# Designing a minibinder for photoactive yellow protein

The methionine that begins the chain of photoactive yellow protein offered a binder both a flexible, hydrophobic side chain and a backbone available for hydrogen bonds. The site around it also took in acidic helical residues and a basic patch near the target's C terminus. A 69-residue minibinder was varied against this surface, with each trial made on the running best. All structures and binding changes described here were computed predictions, and none was measured.

Target sequence: MEIVQFGSNDIENKLASMDKGQLDDVAFGAIQLDGSGKIIQYNAAEGDITGRDPSAVVGKNFFTDVAPCTNSSEFKGKFDEGVKNGDLNTMFEYTFDYEMKPTKVKVHMKKALSGDSYWVFVKRL

Starting binder sequence: GFDFERFLERAAAQDSPAEKLAFLVRNKAQVEGAPRLDRRFYLEIINDILDEGVFDRGFRRFLEARRAR

A model of the two together, with the target as the first chain:
Amino acid sequence: MEIVQFGSNDIENKLASMDKGQLDDVAFGAIQLDGSGKIIQYNAAEGDITGRDPSAVVGKNFFTDVAPCTNSSEFKGKFDEGVKNGDLNTMFEYTFDYEMKPTKVKVHMKKALSGDSYWVFVKRL
Amino acid sequence: GFDFERFLERAAAQDSPAEKLAFLVRNKAQVEGAPRLDRRFYLEIINDILDEGVFDRGFRRFLEARRAR
Repeated sequence: MEIVQFGSNDIENKLASMDKGQLDDVAFGAIQLDGSGKIIQYNAAEGDITGRDPSAVVGKNFFTDVAPCTNSSEFKGKFDEGVKNGDLNTMFEYTFDYEMKPTKVKVHMKKALSGDSYWVFVKRL
Repeated sequence: GFDFERFLERAAAQDSPAEKLAFLVRNKAQVEGAPRLDRRFYLEIINDILDEGVFDRGFRRFLEARRAR
């Protein structure tokens, strides 16, 4: 197993070569979104943090359907601005509380290497 | 078999966060065959040490998860 550090400067390079099984072995939540917030990938660690079934959420919208607590200026606003400007790379603390025990997390959002896609990484605090 | 809780107790017994990290990394091979949930706690603890210099938060979370089962 590979030790991938949350918040590393080259995290998008390390993840670009990962298959689904490898992504599920990463220690923190990893969600890949398109520019509208549609879920492309959702790893096992995020499912364990939030109680969601990763296979059931692919194709749904993260901000409106799966995690509406993130539909805020502090989360979705930062995502939308970074997508618009093409430079998404931001880190902040947040509390996830939609249909789950309120859980404080550290969030790192970063533009992925391929296509019009974006990473949302989540580590419990 | 491999006892992951006892493994983490040995890491906890190291004198400093740096020595706990060294123990965890040196013994990574013992964890590679463990269940996915144990491997995730192992990696989460390493990430907590690297990011914040703390071992105990991830260890307490593991113990709570085990007790809840």

## The third helix and the target's termini

Trial 1 made three replacements in the binder: L to R at position 50, E to D at position 52 and R to L at position 66. In the third helix, L50 had rested against target Q5 and E52 had formed a salt bridge with target K123, while R66, in the fourth helix, had no lasting contact. The variant ranked better and became the running best. R50 still lay against Q5, D52 paired with both target K106 and K123, and binder N47 gained packing and hydrogen bonds with Q5. Better polar complementarity may have helped, though no single replacement could be credited.

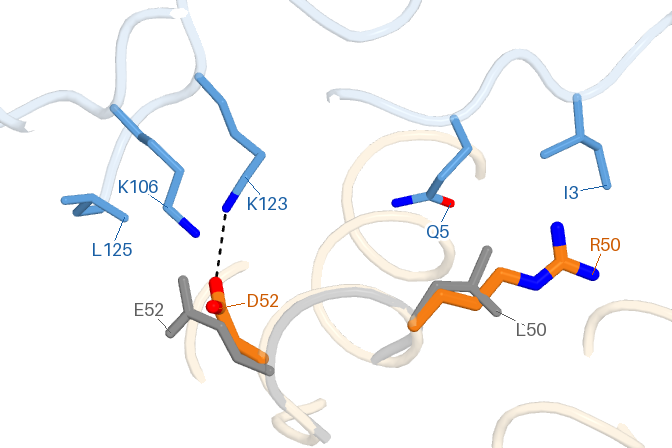
E to D at position 52 and L to R at position 50, with old side chains in gray, new ones in orange, and target residues including Q5, K106 and K123 in blue. Dashes in these pictures mark polar contacts in a single prediction; the text counts only contacts that most of the models share.

Trial 2 changed N to Q at position 47 and R to Q at position 57. N47 had hydrogen-bonded to target Q5 and the backbone of V4 and F6, while R57, in the fourth helix, had leaned on target L125 near K123. Predicted affinity fell sharply. Q47 kept only the hydrogen bond to F6 and now touched K123, Q57 merely grazed L125, and binder D48, D51 and D52 lost salt bridges. Glutamine's extra methylene may have put the amide out of register, although the two replacements were not separated.

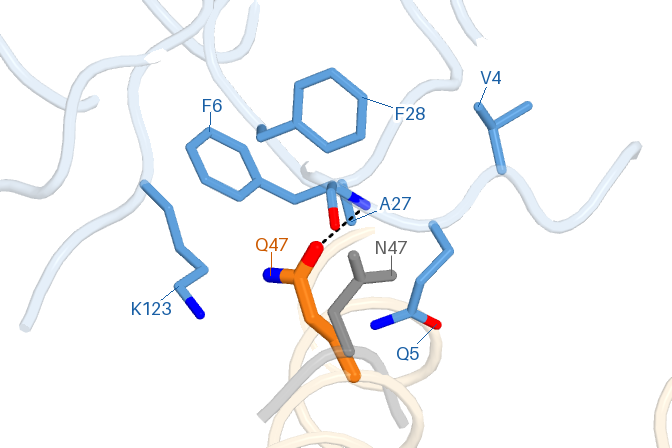
N to Q at position 47, with target V4, Q5, F6 and K123.

Trial 3 combined E to R at position 32 with D to Q at position 48. E32, in the second helix, had touched target M1, and binder D48 had paired with target K123. The result was a large predicted loss, and the binder could no longer be placed reliably. Removing acids near a lysine and the target's amino terminus plausibly weakened charge attraction.

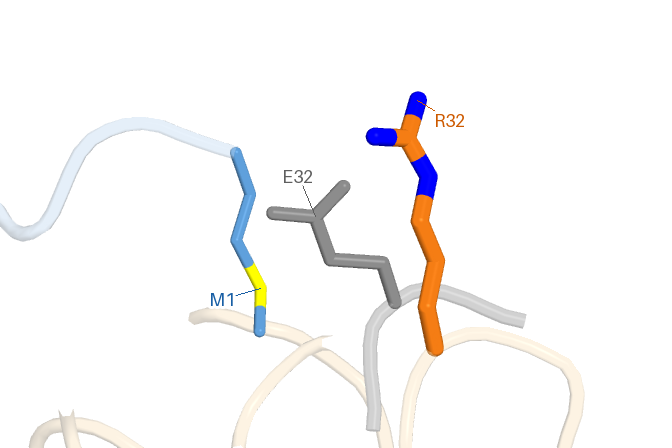
E to R at position 32 beside target M1, overlaid on the earlier design's pose.

In trial 4 the sole replacement was K to H at position 28, where the second-helix lysine had hydrogen-bonded to the backbone of target M1 and lain against M1 and I3. The design ranked far worse, with no dependable binding arrangement. Histidine, shorter and mostly neutral, probably could not reproduce that reach.

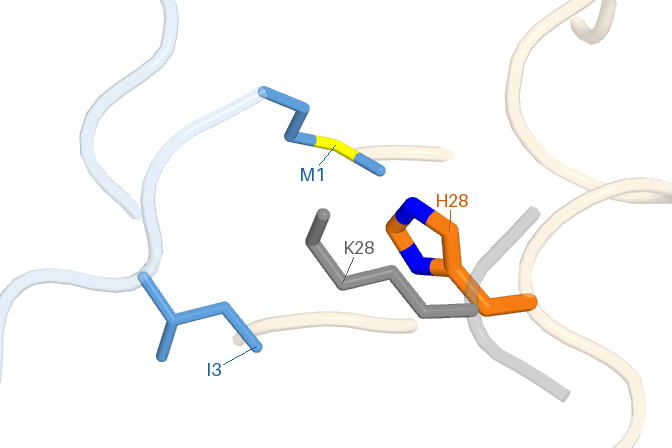
K to H at position 28, with target M1 and I3.

Trial 5 introduced N to F at position 47, R to K at position 50 and D to Y at position 51. N47 had engaged target V4 through F6, R50 had touched Q5, and D51 had bridged target K106 and K123. Together they were predicted to diminish binding greatly, and the complex became uncertain. The aromatic rings removed an amide and a charge while adding bulk, any of which might have contributed.

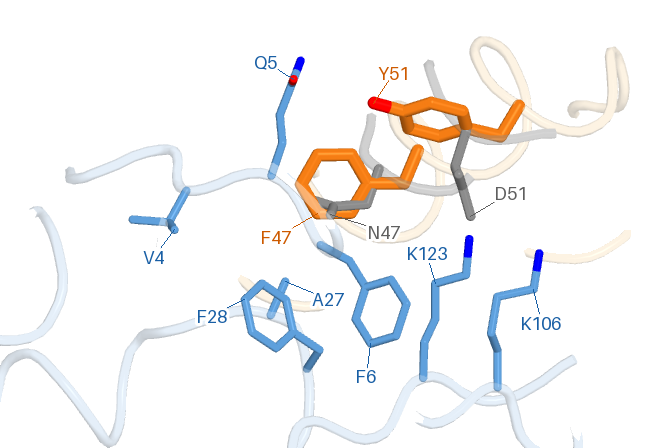
N to F at position 47 and D to Y at position 51, with target V4, Q5, F6, K106 and K123.

## Around the edge of the contact face

Trial 6 changed K to R at position 20, a second-helix site with no persistent target contact. Predicted affinity rose, and R20 joined the running best. The arginine also stayed off the target, while binder D52 lost its salt bridges and binder R40 left target A45. These contacts did not explain the gain.

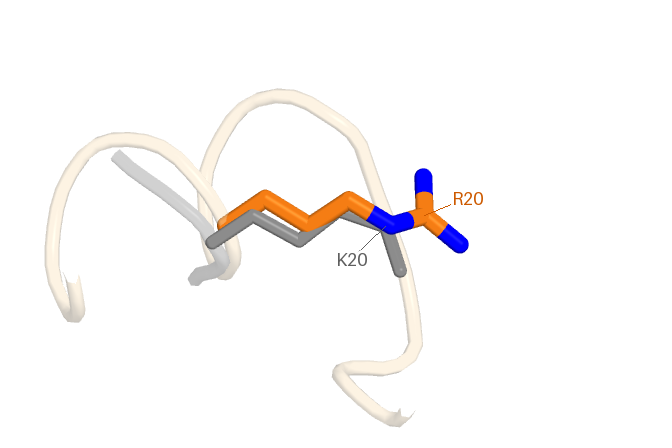
K to R at position 20, with no target residue close enough to draw.

Trial 7 tried Q to L at position 30, also in the second helix and without a regular target partner. It ranked worse. L30 found no partner either; binder R40 and L43 picked up packing on target A44 and A27, respectively, and binder E32 lost a hydrogen bond it had by then formed with the target M1 backbone. Any effect was presumably indirect.

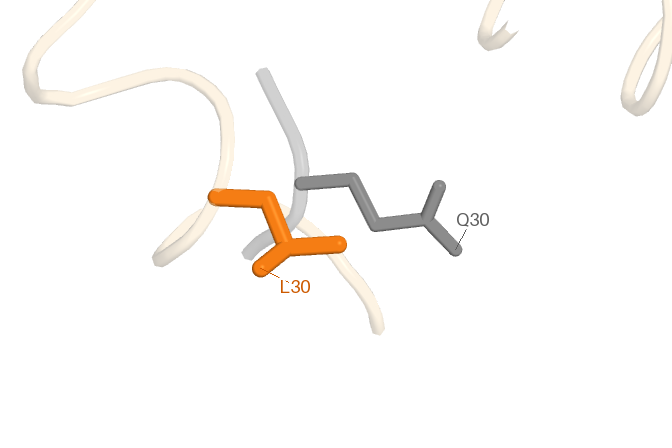
Q to L at position 30 of the binder.

Trial 8 made the replacement D to E at position 56, a fourth-helix residue that had not engaged the target. A large predicted loss followed. E56 remained outside the interface. Binder R40 and L43 gained packing, but E32 lost its hydrogen bond to target M1 and D51 stopped packing against target K123. Such modest shifts did not readily account for the size of the loss.

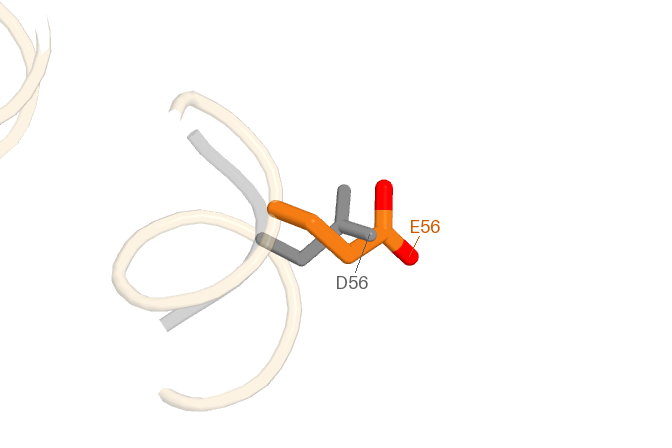
D to E at position 56 of the binder.

## Polar contacts and the hydrophobic patch

Trial 9 reverted R to L at position 50, where arginine had lain along target Q5. Predicted affinity fell steeply, leaving no trustworthy placement. This isolated the value of R50 in the running best, perhaps because a polar tip suits a glutamine neighbor. Leucine had made the same contact in the starting design, so context probably mattered too.

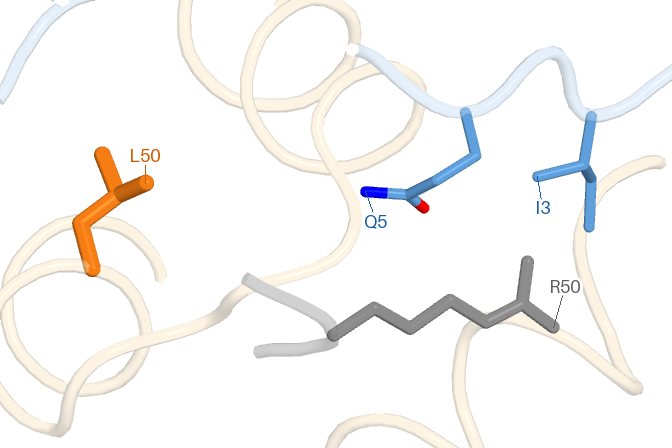
R to L at position 50 near target I3 and Q5, overlaid on the earlier design's pose.

Trial 10 paired R to L at position 57 with R to L at position 61. R57 had touched target L125 and R61 target R124, close to the positive charges of K123 and R124. The variant ranked far worse and had no well-defined complex. Any relief from repulsion was apparently outweighed, possibly by lost reach or added exposed hydrophobic surface.

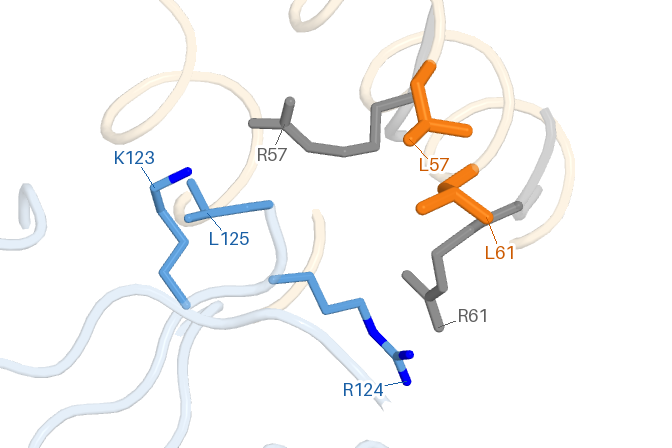
R to L at positions 57 and 61 near target K123, R124 and L125, overlaid on the earlier design's pose.

Trial 11 changed R to E at position 36 and I to L at position 46, both in the third helix. R36 had formed a salt bridge with target D25, and I46 had nestled against target I3. The pair was predicted to diminish binding severely, and the binder's position was unresolved. Repulsion between E36 and D25 was a likely cause, though leucine's different branching could also have counted.

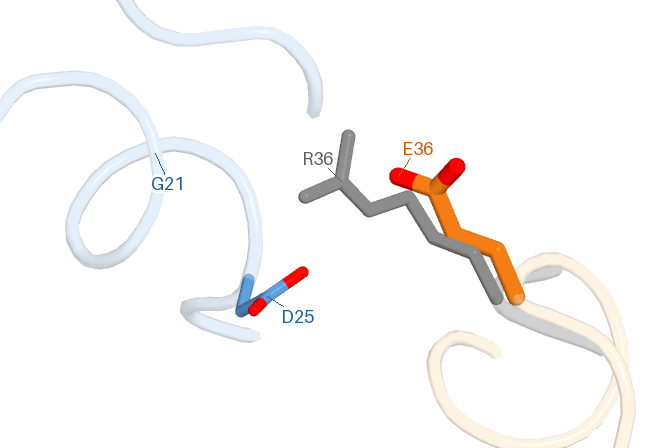
R to E at position 36 near target G21 and D25, overlaid on the earlier design's pose.

Trial 12 brought V to A at position 31, N to S at position 47 and R to D at position 61. The old residues had contacted target M1, V4 through F6, and R124, respectively. The design ranked far worse, without a credible docking. All three side chains became shorter and may have fallen short of their partners.

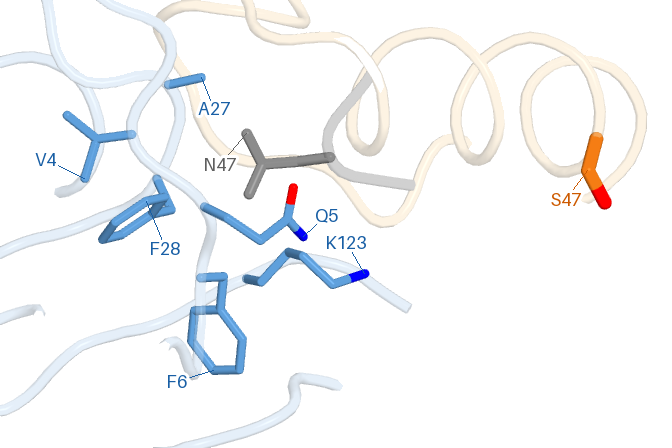
N to S at position 47 near target V4, Q5 and F6, overlaid on the earlier design's pose.

Trial 13 combined K to L at position 28 with E to R at position 32. Both original residues had touched target M1 and hydrogen-bonded to its backbone. The predicted loss was large, and no reliable interface emerged. Leucine's side chain cannot hydrogen-bond, and arginine donates where glutamate accepts, so either might have loosened the hold on M1.

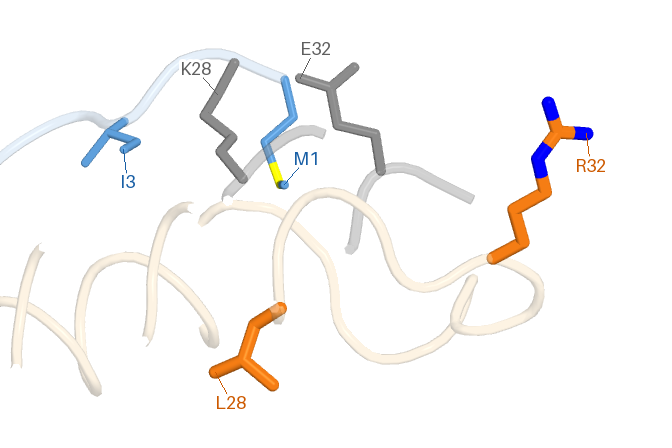
K to L at position 28 and E to R at position 32 near target M1 and I3, overlaid on the earlier design's pose.

Trial 14 changed only D to S at position 48, a salt-bridge partner of target K123. Predicted affinity fell a long way, and the binding mode became uncertain. Together with the glutamine in trial 3, this suggested that a neutral polar group could not stand in for the negative charge.

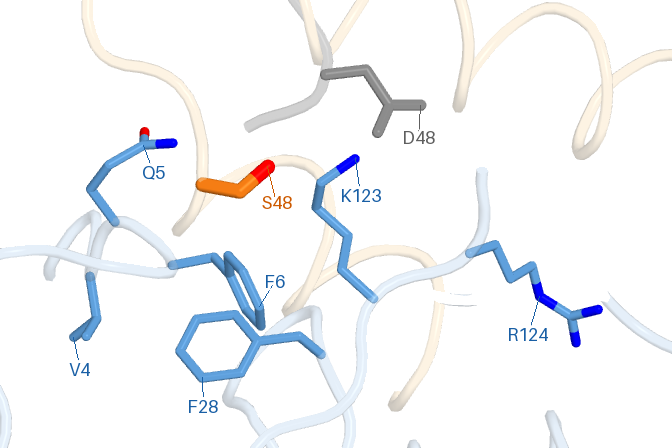
D to S at position 48 near target F6, F28, K123 and R124, overlaid on the earlier design's pose.

## Along the third and fourth helices

Trial 15 introduced L to E at position 37 and F to Y at position 59, neither of which had kept contact with the target. The pair was predicted to boost binding, and both entered the running best. The new residues also stayed clear of the target, while binder R40 gained packing against target D25. More polar side chains may have suited the binder's own surface, but their separate effects were unknown.

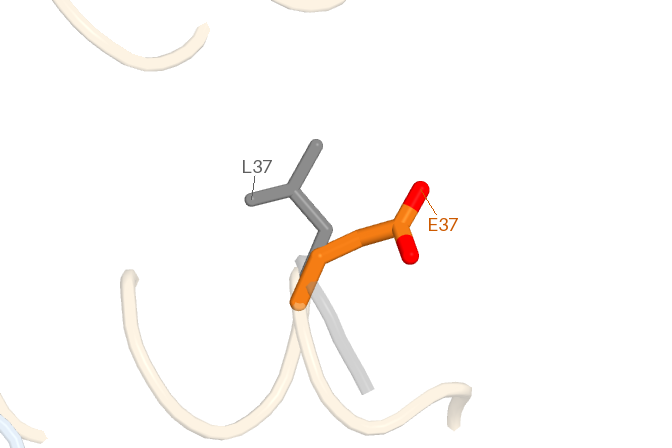
L to E at position 37 of the binder.

Trial 16 tried K to R at position 28 and R to W at position 57. K28 had engaged target M1 and I3; R57 had rested on target L125 and by now hydrogen-bonded to the R124 backbone. The variant ranked far worse. R28 kept the lysine's contacts, while W57 retained L125 but lost the hydrogen bond. Binder E44 and D52 gained salt bridges, and R40 lost its packing on target D25. The lost backbone bond may have mattered, though the contacts gave no clear explanation.

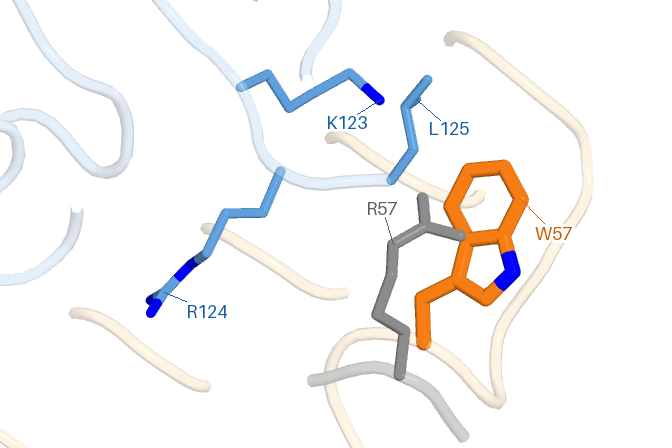
R to W at position 57, with target K123, R124 and L125.

Trial 17 changed R to Q at position 40, I to L at position 46 and N to Y at position 47. R40 had paired with target D48 and touched D25, I46 had met target I3, and N47 had bonded to target V4 through F6. Predicted affinity fell heavily, with no convincing complex. Both the lost charge pair and a bulky ring at position 47 were plausible causes.

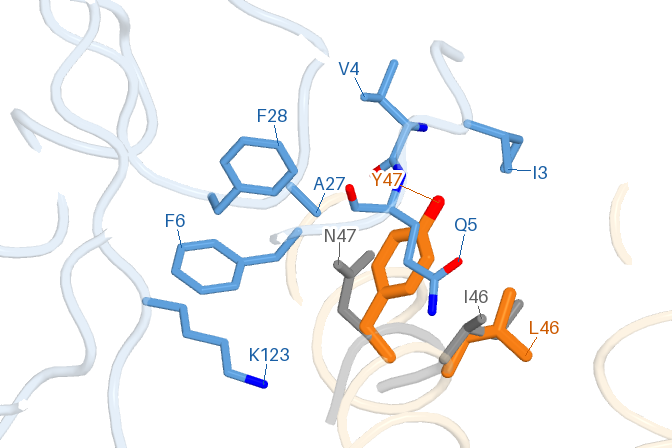
N to Y at position 47 and I to L at position 46, with target I3, V4, Q5 and F6.

Trial 18 joined E to K at position 44 with D to Q at position 51. E44 had only brushed target A27 and R124, whereas D51 had paired with target K106 and K123. A large predicted loss resulted, and the binder's placement was in doubt. Removing acids and adding a lysine probably suited this basic patch poorly.

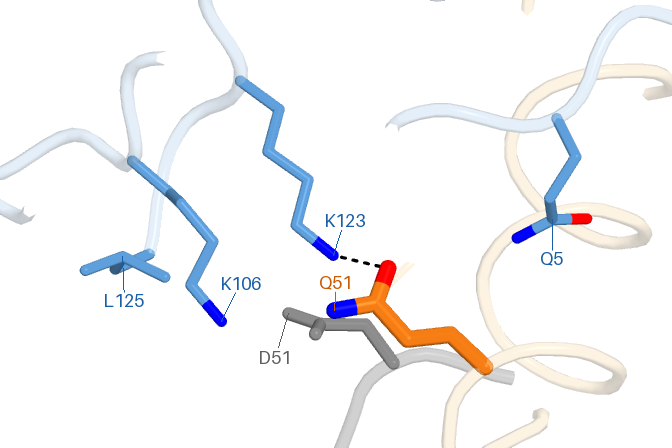
D to Q at position 51, with target Q5, K106, K123 and L125.

Trial 19 repeated D to E at position 56, still without a target partner but now in a binder carrying E37 and Y59. Predicted affinity was essentially unchanged, and the running best kept D56. E56 made no lasting contact, and binder R40 lost its packing on target D25. The contrast with trial 8 suggested that this replacement's effect depended on the surrounding sequence.

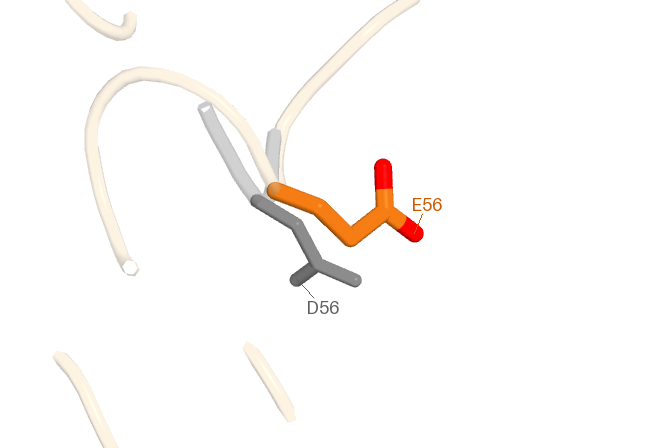
D to E at position 56, with no target residue near enough to draw.

## The whole interface

The overall best was the design from trial 15, which ranked far better than the start and had a confidently predicted interface. It carried R50, D52 and L66 from trial 1 and R20 from trial 6, along with E37 and Y59.

Final binder sequence: GFDFERFLERAAAQDSPAERLAFLVRNKAQVEGAPREDRRFYLEIINDIRDDGVFDRGYRRFLEALRAR

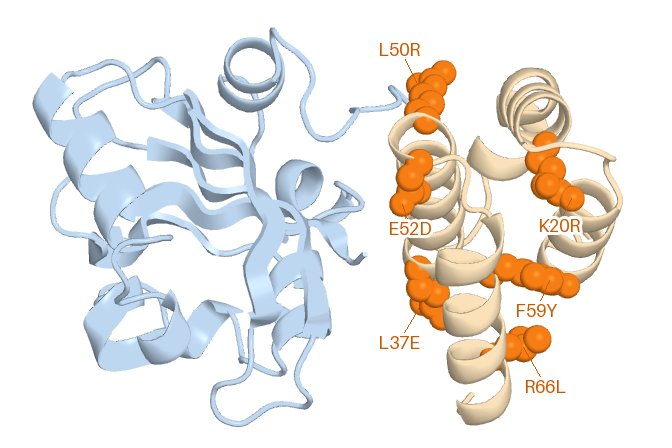
The final complex, with the target in pale blue, the binder in pale orange and side chains that differ from the start as orange spheres.

The predictions favored a binder that surrounded target M1 and I3 with the hydrophobic surfaces of V31, Y42, L43 and I46, while K28 and E32 hydrogen-bonded to the M1 backbone. Along target V4 through F6, they favored asparagine's short amide at position 47 and arginine over leucine at position 50. Charge was matched locally: binder R36, R39 and R40 faced target D25 and D48, and binder D48 and D51 faced the lysine patch of target K106 and K123. Binder R57 and R61 lay along the target's C terminus despite the like charges nearby.

The predictions disfavored neutralizing binder D48 or putting histidine at position 28. They also went against every combination that resized N47, broke the charge pairs of the final interface or replaced R57 or R61, although those trials could not assign individual blame. Positions away from the target offered room for predicted gains, but even conservative replacements there needed checking in each new background.